# Fitting a helical minibinder to the strands of an usherin domain

A tryptophan stands out from the β-strands that form this site on a fibronectin type-III domain of human usherin, offering a broad aromatic face among aliphatic, polar and charged neighbours. Against it lies a helical minibinder of 90 residues. All structures and changes in binding described here are predictions, not measurements.

Target sequence: GTVNVFVKTQGSRKAHVRWEAPFRPNGLLTHSVLFTGIFYVDPVGNNYTLLNVTKVMYSGEETNLWVLIDGLVPFTNYTVQVNISNSQGSLITDPITIAMPPG

Starting binder: MSEKELKKEIQDILGEVVPLIIDKLSDKQFDILKAVQGQGKSFNKILENWKNVKDKDFNEIIELVKKENKEKGEELEKLAKKVKEVIKAQ

Structure prediction before any mutation:
């Protein structure tokens, strides 16, 4: 089956991400939460620019299936995916699009 | 109680209560919950984060949860007491 991802915005810069994993196999799973969209990025170390990039907002090996995300840009659409992996392989969820409200 | 057991209990209880109140959190309350969850952080860092949160501030979050679900708010309150006992024992 598919892995469901649920995202709820909080204010203009934050979100709660929760996902469901299929039946848990023996061993540890690595979960990475990926946001693709516009972020403030400092490519030269002295001025921030807005770039459309994929950023790993969380990565961990715990059994927890939720995170609180900050650092999002107001008035910006993001696609959200979760990469779930172990030594046997990996699964990336279908993207979910969210819209951050204006600031 | 072992570090792994308390860390798991923190994640389990917060995972149940945060969805009840996510739409009602202030920015400060969101930041508090993110810090005390401490996902991906060491147990010592999680305890440090709990130590840095004023009781009054965390009690306001407990009251938000109680308003939505009294039993879940009481579970969060018991968790907070347990974590503070662990901090004092160190």
């Amino acid at each position: 089956g598919t892995v469901n991802v649920f995202v709820k915005t909080q204010g203009s810069r934050k979100a709660h991400v929760r996902w469901e994993a299929p039946f848990r196999p023996n061993g540890l799973l690595t979960h990475s939460v990926l946001f693709t969209g516009i972020f403030y990025v400092d490519p030269v170390g002295n001025n921030y620019t807005l770039l459309n990039v994929t950023k790993v907002m969380y990565s961990g090996e715990e059994t927890n299936l939720w995170v609180l995300i900050d650092g999002l840009v107001p008035f910006t659409n993001y696609t959200v995916q979760v990469n779930i992996s172990n030594s046997q392989g990996s699964l990336i969820t279908d993207p979910i699009t969210i819209a951050m409200p204006p600031g | 109680m072992s570090e792994k057991e308390l860390k798991k209990e923190i994640q389990d209880i917060l995972g149940e209560v945060v969805p009840l109140i996510i739409d009602k959190l202030s920015d400060k309350q969101f930041d508090i919950l993110k810090a005390v969850q401490g996902q991906g952080k060491s147990f010592n860092k999680i305890l440090e984060n709990w130590k840095n949160v004023k009781d009054k501030d965390f009690n306001e979050i407990i009251e938000l949860v109680k308003k939505e679900n009294k039993e879940k708010g009481e579970e969060l309150e018991k968790l907070a007491k347990k974590v503070k006992e662990v901090i004092k024992a160190q």

The binder's helix 1 rests L14 and V18 on that tryptophan, W66, while helix 2 sets F30 among the target's Q10, K14, L68 and I69. Every substitution is in the binder, and each mutant is built on and compared with the template, the best design so far.

## G15→N

In helix 1, G15→N ranks far worse. Glycine only grazes the target's W66, whereas asparagine hydrogen-bonds to W66 and the T63 backbone and lies against N64. Other contacts shift, with binder Q11 leaving target N64, but the exchanges do not clearly explain so large a drop.

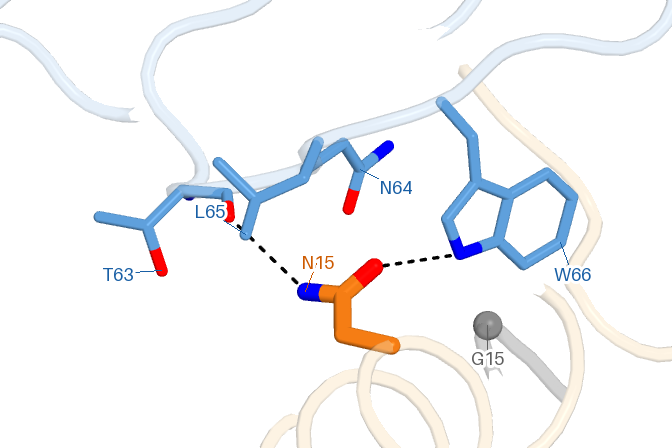
G15→N, with the old residue in gray, the new one in orange and target T63, N64, L65 and W66 in blue. Here and below, any dashes link polar atoms that lie close in one sampled model; the description keeps to bonds found in a majority of the models.

## F30→V

Predicted binding is much weaker with F30→V in helix 2. The phenyl ring spans target Q10, K14, L68 and I69, and with valine the binder cannot be placed reliably. A short, branched side chain probably cannot bridge these strands.

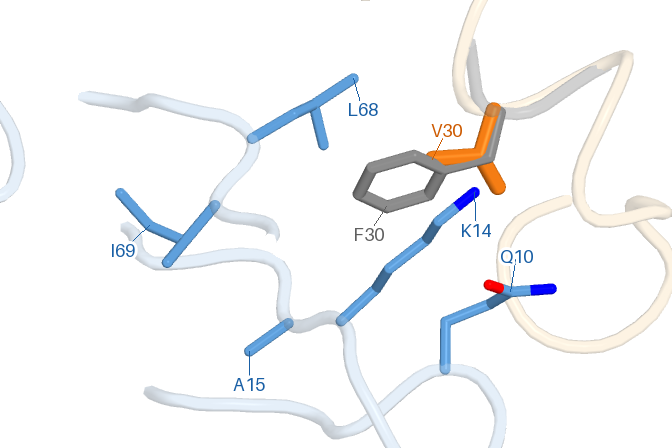
F30→V, laid onto the template's pose, beside target Q10, K14, L68 and I69.

## D23→E and I46→V

Together, D23→E in helix 1 and I46→V in helix 3 rank better, and this mutant becomes the template. Aspartate's salt bridge to target K8 gives way to a glancing contact, while position 46 has no lasting target contact before or after. The contacts do not explain the gain, and neither substitution can be credited alone.

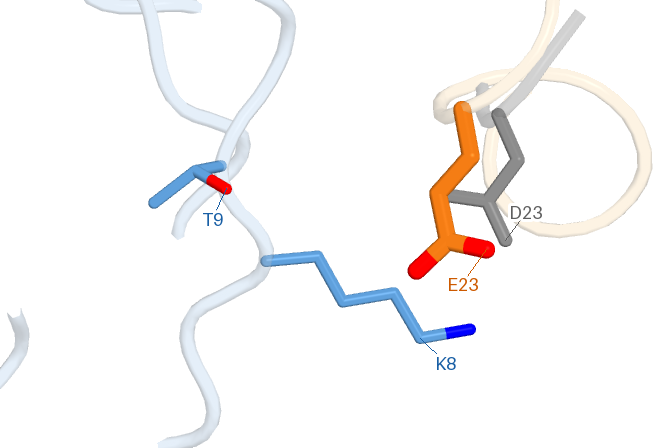
D23→E beside target K8 and T9.

## G15→Y

With G15→Y, predicted binding is essentially unchanged, so the template keeps glycine. Tyrosine reaches across target R18, L65 and W66, hydrogen-bonding to R18 and the W19 backbone. Meanwhile, helix 2 loses contacts with target K14, L68 and I69, perhaps cancelling the benefit. Since a ring fits here, bulk alone is unlikely to explain the asparagine result.

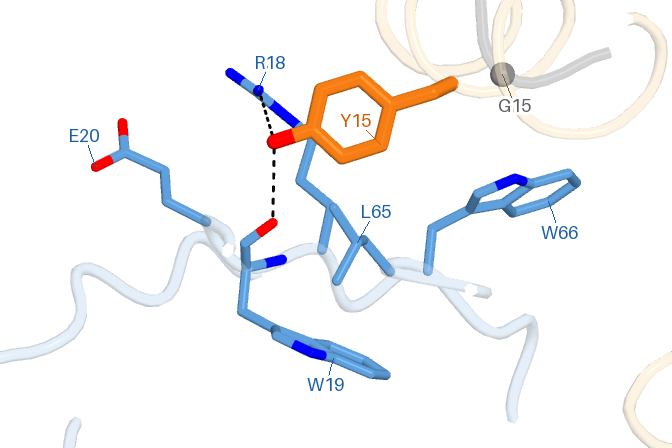
G15→Y among target R18, W19, L65 and W66.

## F30→Y

Adding a hydroxyl through F30→Y is predicted to destabilize the complex severely. The ring keeps its neighbours and gains hydrogen bonds to the backbone of target A15 and I69, but the distant salt bridge from binder K7 to target E62 disappears. Burying the hydroxyl may cost more than its bonds repay, or may nudge the binder out of position.

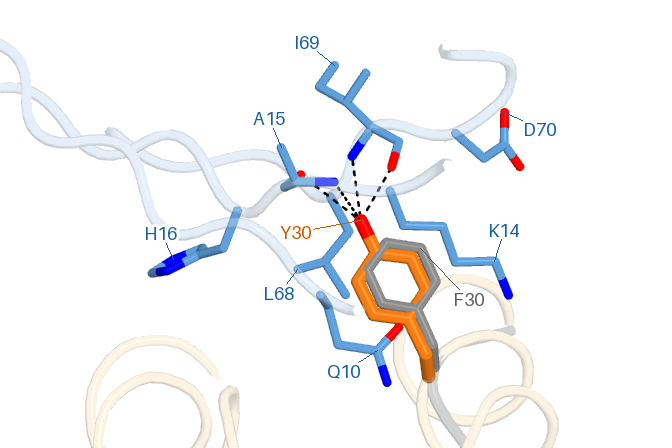
F30→Y among target Q10, K14, A15, L68 and I69.

## L14→R and D27→N

The mutant with L14→R in helix 1 and D27→N in helix 2 is far less likely to bind, by the model. No convincing arrangement of the complex emerges. A charge replaces the leucine on target W66, and a neutral amide replaces the acid paired with target K14; either could be responsible.

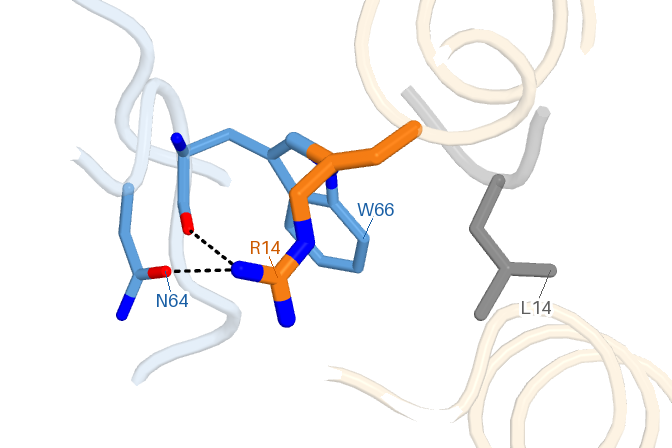
L14→R near target N64 and W66.

## L33→M and Q39→R

Combining L33→M in helix 2 with Q39→R in the following loop ranks far worse. Position 33 only brushes target L68 either way. Glutamine lies against target Y58 and V67, while arginine keeps Y58 and hydrogen-bonds to it and to the N64 and W66 backbone. Binder K7 and Q11 lose their previous contacts in this region, so arginine may compete with helix 1, though its effect is not isolated.

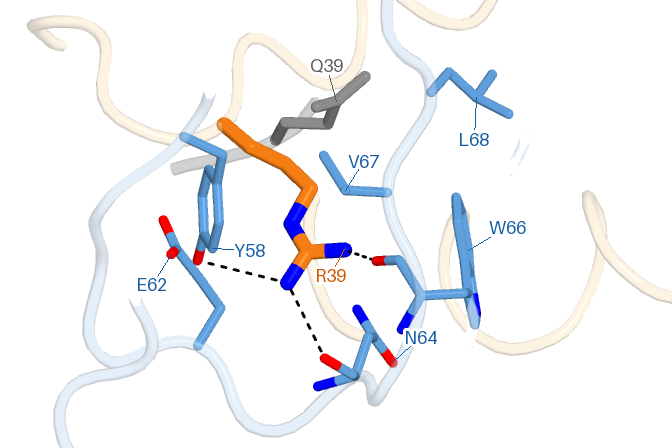
Q39→R near target Y58, E62, N64 and W66.

## P19→Y

P19→Y, in helix 1, is predicted to weaken binding. Proline skims target K8 and H16, whereas tyrosine settles against target K8 and R18. The added packing offers no obvious reason for the loss; possibly proline shapes the helix in a way that suits this surface.

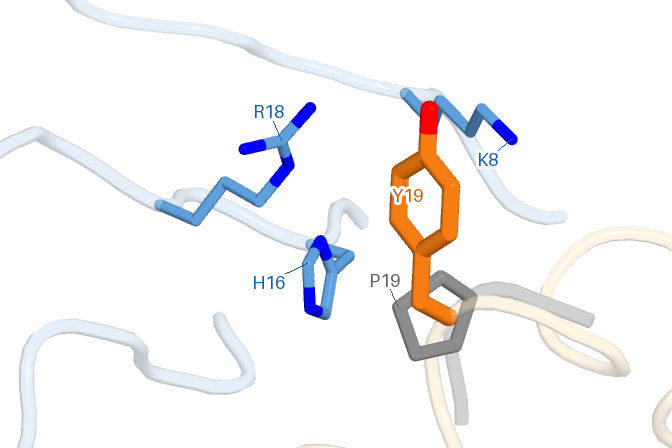
P19→Y beside target K8, H16 and R18.

## D31→K

Reversing a charge on helix 2 with D31→K ranks worse. Aspartate forms a salt bridge with target K14, although it also sits near the target's acidic D70. Lysine engages neither steadily, and binder D27 and F30 each give up a contact. The bridge seems to be worth more than relief from the repulsion.

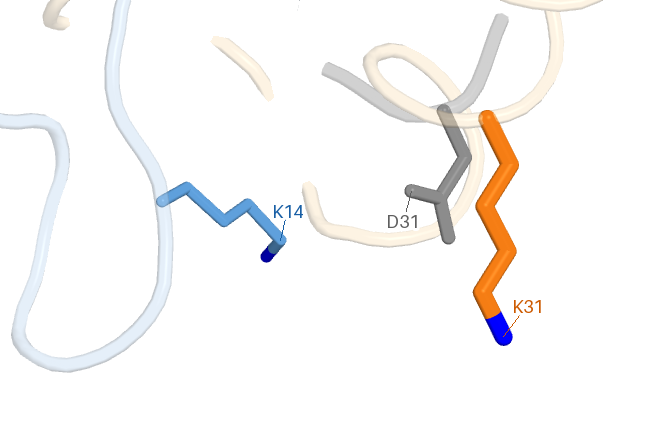
D31→K beside target K14.

## F30→V and Q37→G

Pairing F30→V with Q37→G, both in helix 2, makes predicted binding far weaker. The binder has no dependable placement once it lacks both the ring and the glutamine that holds target W66. Valine alone already does this, so glycine's share is unknown.

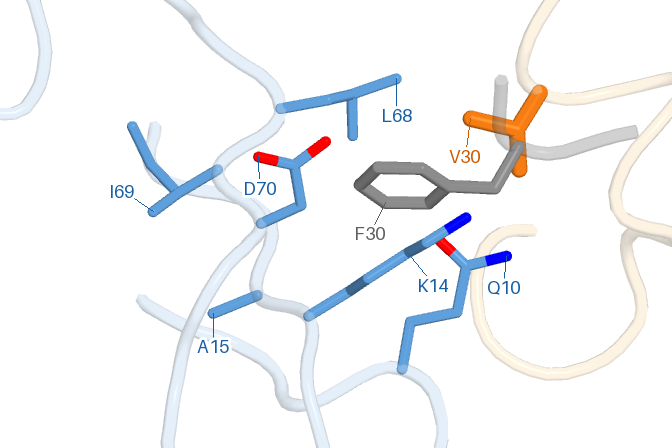
F30→V among target Q10, K14, L68, I69 and D70.

## G15→N and K34→H

By the model, G15→N with K34→H is much less likely to bind. In the template, K34 stretches from helix 2 along target L68 and D70 and hydrogen-bonds to the L68 backbone; the mutant's position on the target is uncertain. Histidine may lack that reach, but G15→N is already costly by itself.

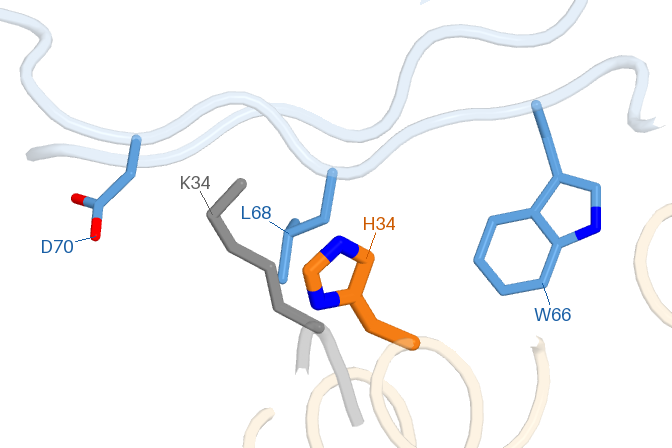
K34→H near target W66, L68 and D70.

## I22→V

Trimming helix 1 with I22→V is predicted to strengthen binding, and valine joins the template. It keeps isoleucine's contacts with target K8 and H16 but releases Q10. Binder D27 now hydrogen-bonds to that glutamine, and binder P19 gains a backbone hydrogen bond with target K8. The smaller side chain plausibly lets its neighbours settle closer.

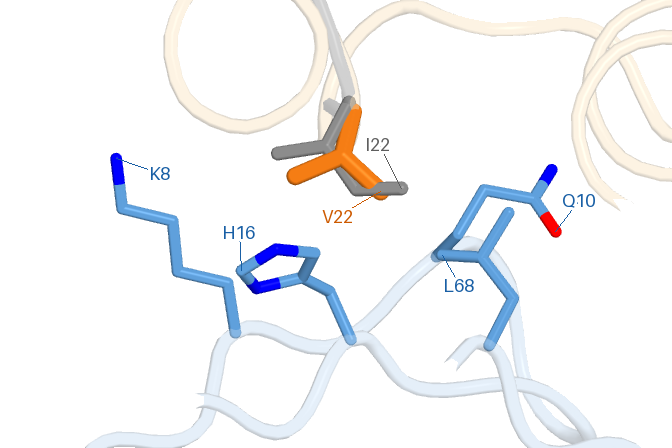
I22→V among target K8, Q10, H16 and L68.

## F30→T and G40→K

F30→T together with the loop substitution G40→K ranks far worse. In the template, the ring now also touches target A15, and glycine just grazes target Y58 and E62. The mutant yields no trustworthy complex. Loss of the ring is the likelier cause, given the F30→V result, but lysine may contribute.

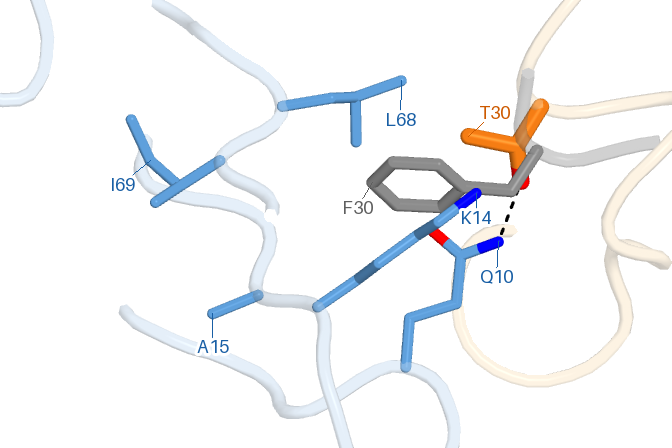
F30→T among target Q10, K14, A15, L68 and I69.

## D27→Y and G40→R

D27→Y with G40→R is predicted to destabilize the complex greatly. Tyrosine lies along target Q10, G11 and K14 and hydrogen-bonds to S12, while arginine reaches the backbone of target S59. Gone are aspartate's salt bridge to target K14 and its hydrogen bonds with Q10 and K14. The new contacts may be poor replacements for that network, though the two effects cannot be separated.

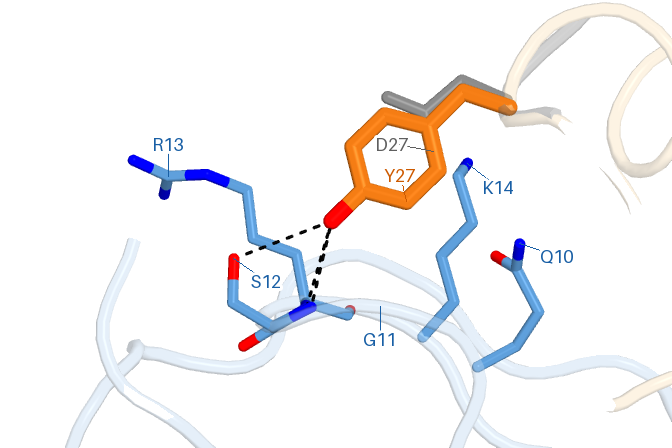
D27→Y beside target Q10, G11, S12 and K14.

## Q37→S and Q39→M

Predicted binding is stronger with Q37→S and Q39→M, and both enter the template. Beforehand, both glutamines hydrogen-bond to the backbone of target W66, and Q39 also to target Y58. Serine keeps only the packing against W66, while methionine spreads over target Y58, E62, N64 and W66. In helix 1, D12 gains a hydrogen bond to target N64, and V18 moves from target W66 to H16. A flexible, nonpolar chain may suit this aromatic patch, although the credit belongs to the pair.

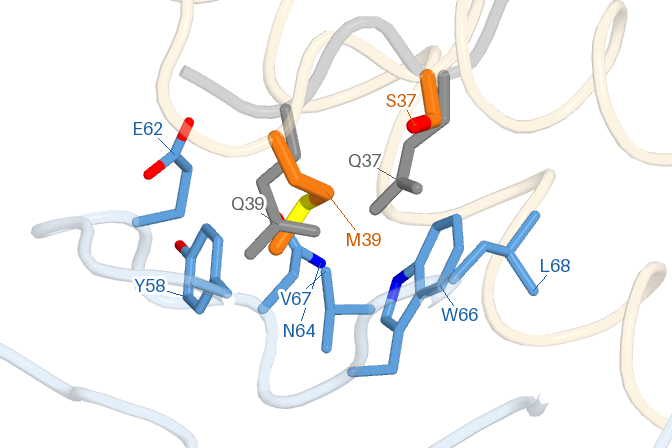
Q39→M and Q37→S near target Y58, E62, N64 and W66.

## E23→Q and D27→E

The conservative pair E23→Q and D27→E ranks worse. Glutamine stays against target K8 and adds a hydrogen bond to the T9 backbone. Glutamate at 27, however, scarcely meets target Q10 and K14, which aspartate holds through polar bonds. This suggests that length matters there as well as charge.

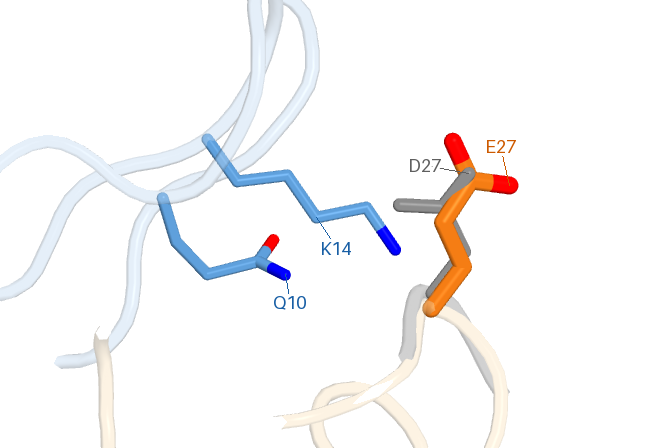
D27→E beside target Q10 and K14.

## D12→Y and L14→Y

Placing two tyrosines on helix 1, D12→Y and L14→Y, is predicted to weaken binding sharply. Position 12 loses its hydrogen bond to target N64 and finds no steady partner, while position 14 still rests on target W66. The lost bond or a poorer fit of the larger ring could be at fault.

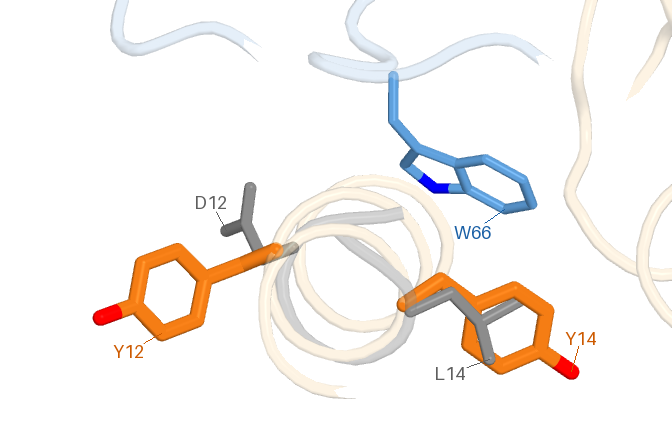
L14→Y and D12→Y with target W66, the old binder laid onto the new pose.

## What this target wants

The best design overall carries I22→V, D23→E, Q37→S, Q39→M and I46→V. It ranks far better than the start, and its interface is predicted with confidence.

Final binder: MSEKELKKEIQDILGEVVPLIVEKLSDKQFDILKAVSGMGKSFNKVLENWKNVKDKDFNEIIELVKKENKEKGEELEKLAKKVKEVIKAQ

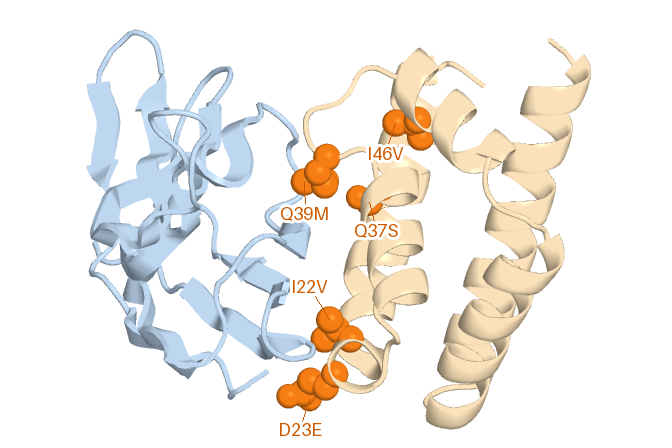
The final complex, with the target in pale blue, the binder in pale orange and side chains that differ from the start as orange spheres.

Above all, the predictions favor phenylalanine at binder position 30, lodged among target Q10, K14, A15, L68 and I69. Beside it they favor aspartates at 27 and 31, both paired with target K14, although position 27 is only ever changed alongside another. Around target W66 and Y58, they favor binder leucine 14 and the combination of serine 37 and methionine 39, again on the evidence of double mutants. Against target K8 and H16, valine at 22 is preferred to isoleucine.

The predictions argue against shrinking or hydroxylating the binder's F30, reversing the charge at 31, and placing asparagine at 15 or tyrosine at 19. Extra hydrogen bonds are no guarantee of a better rank: several mutants gain them while disturbing established contacts, so each substitution is best judged across the whole modelled interface.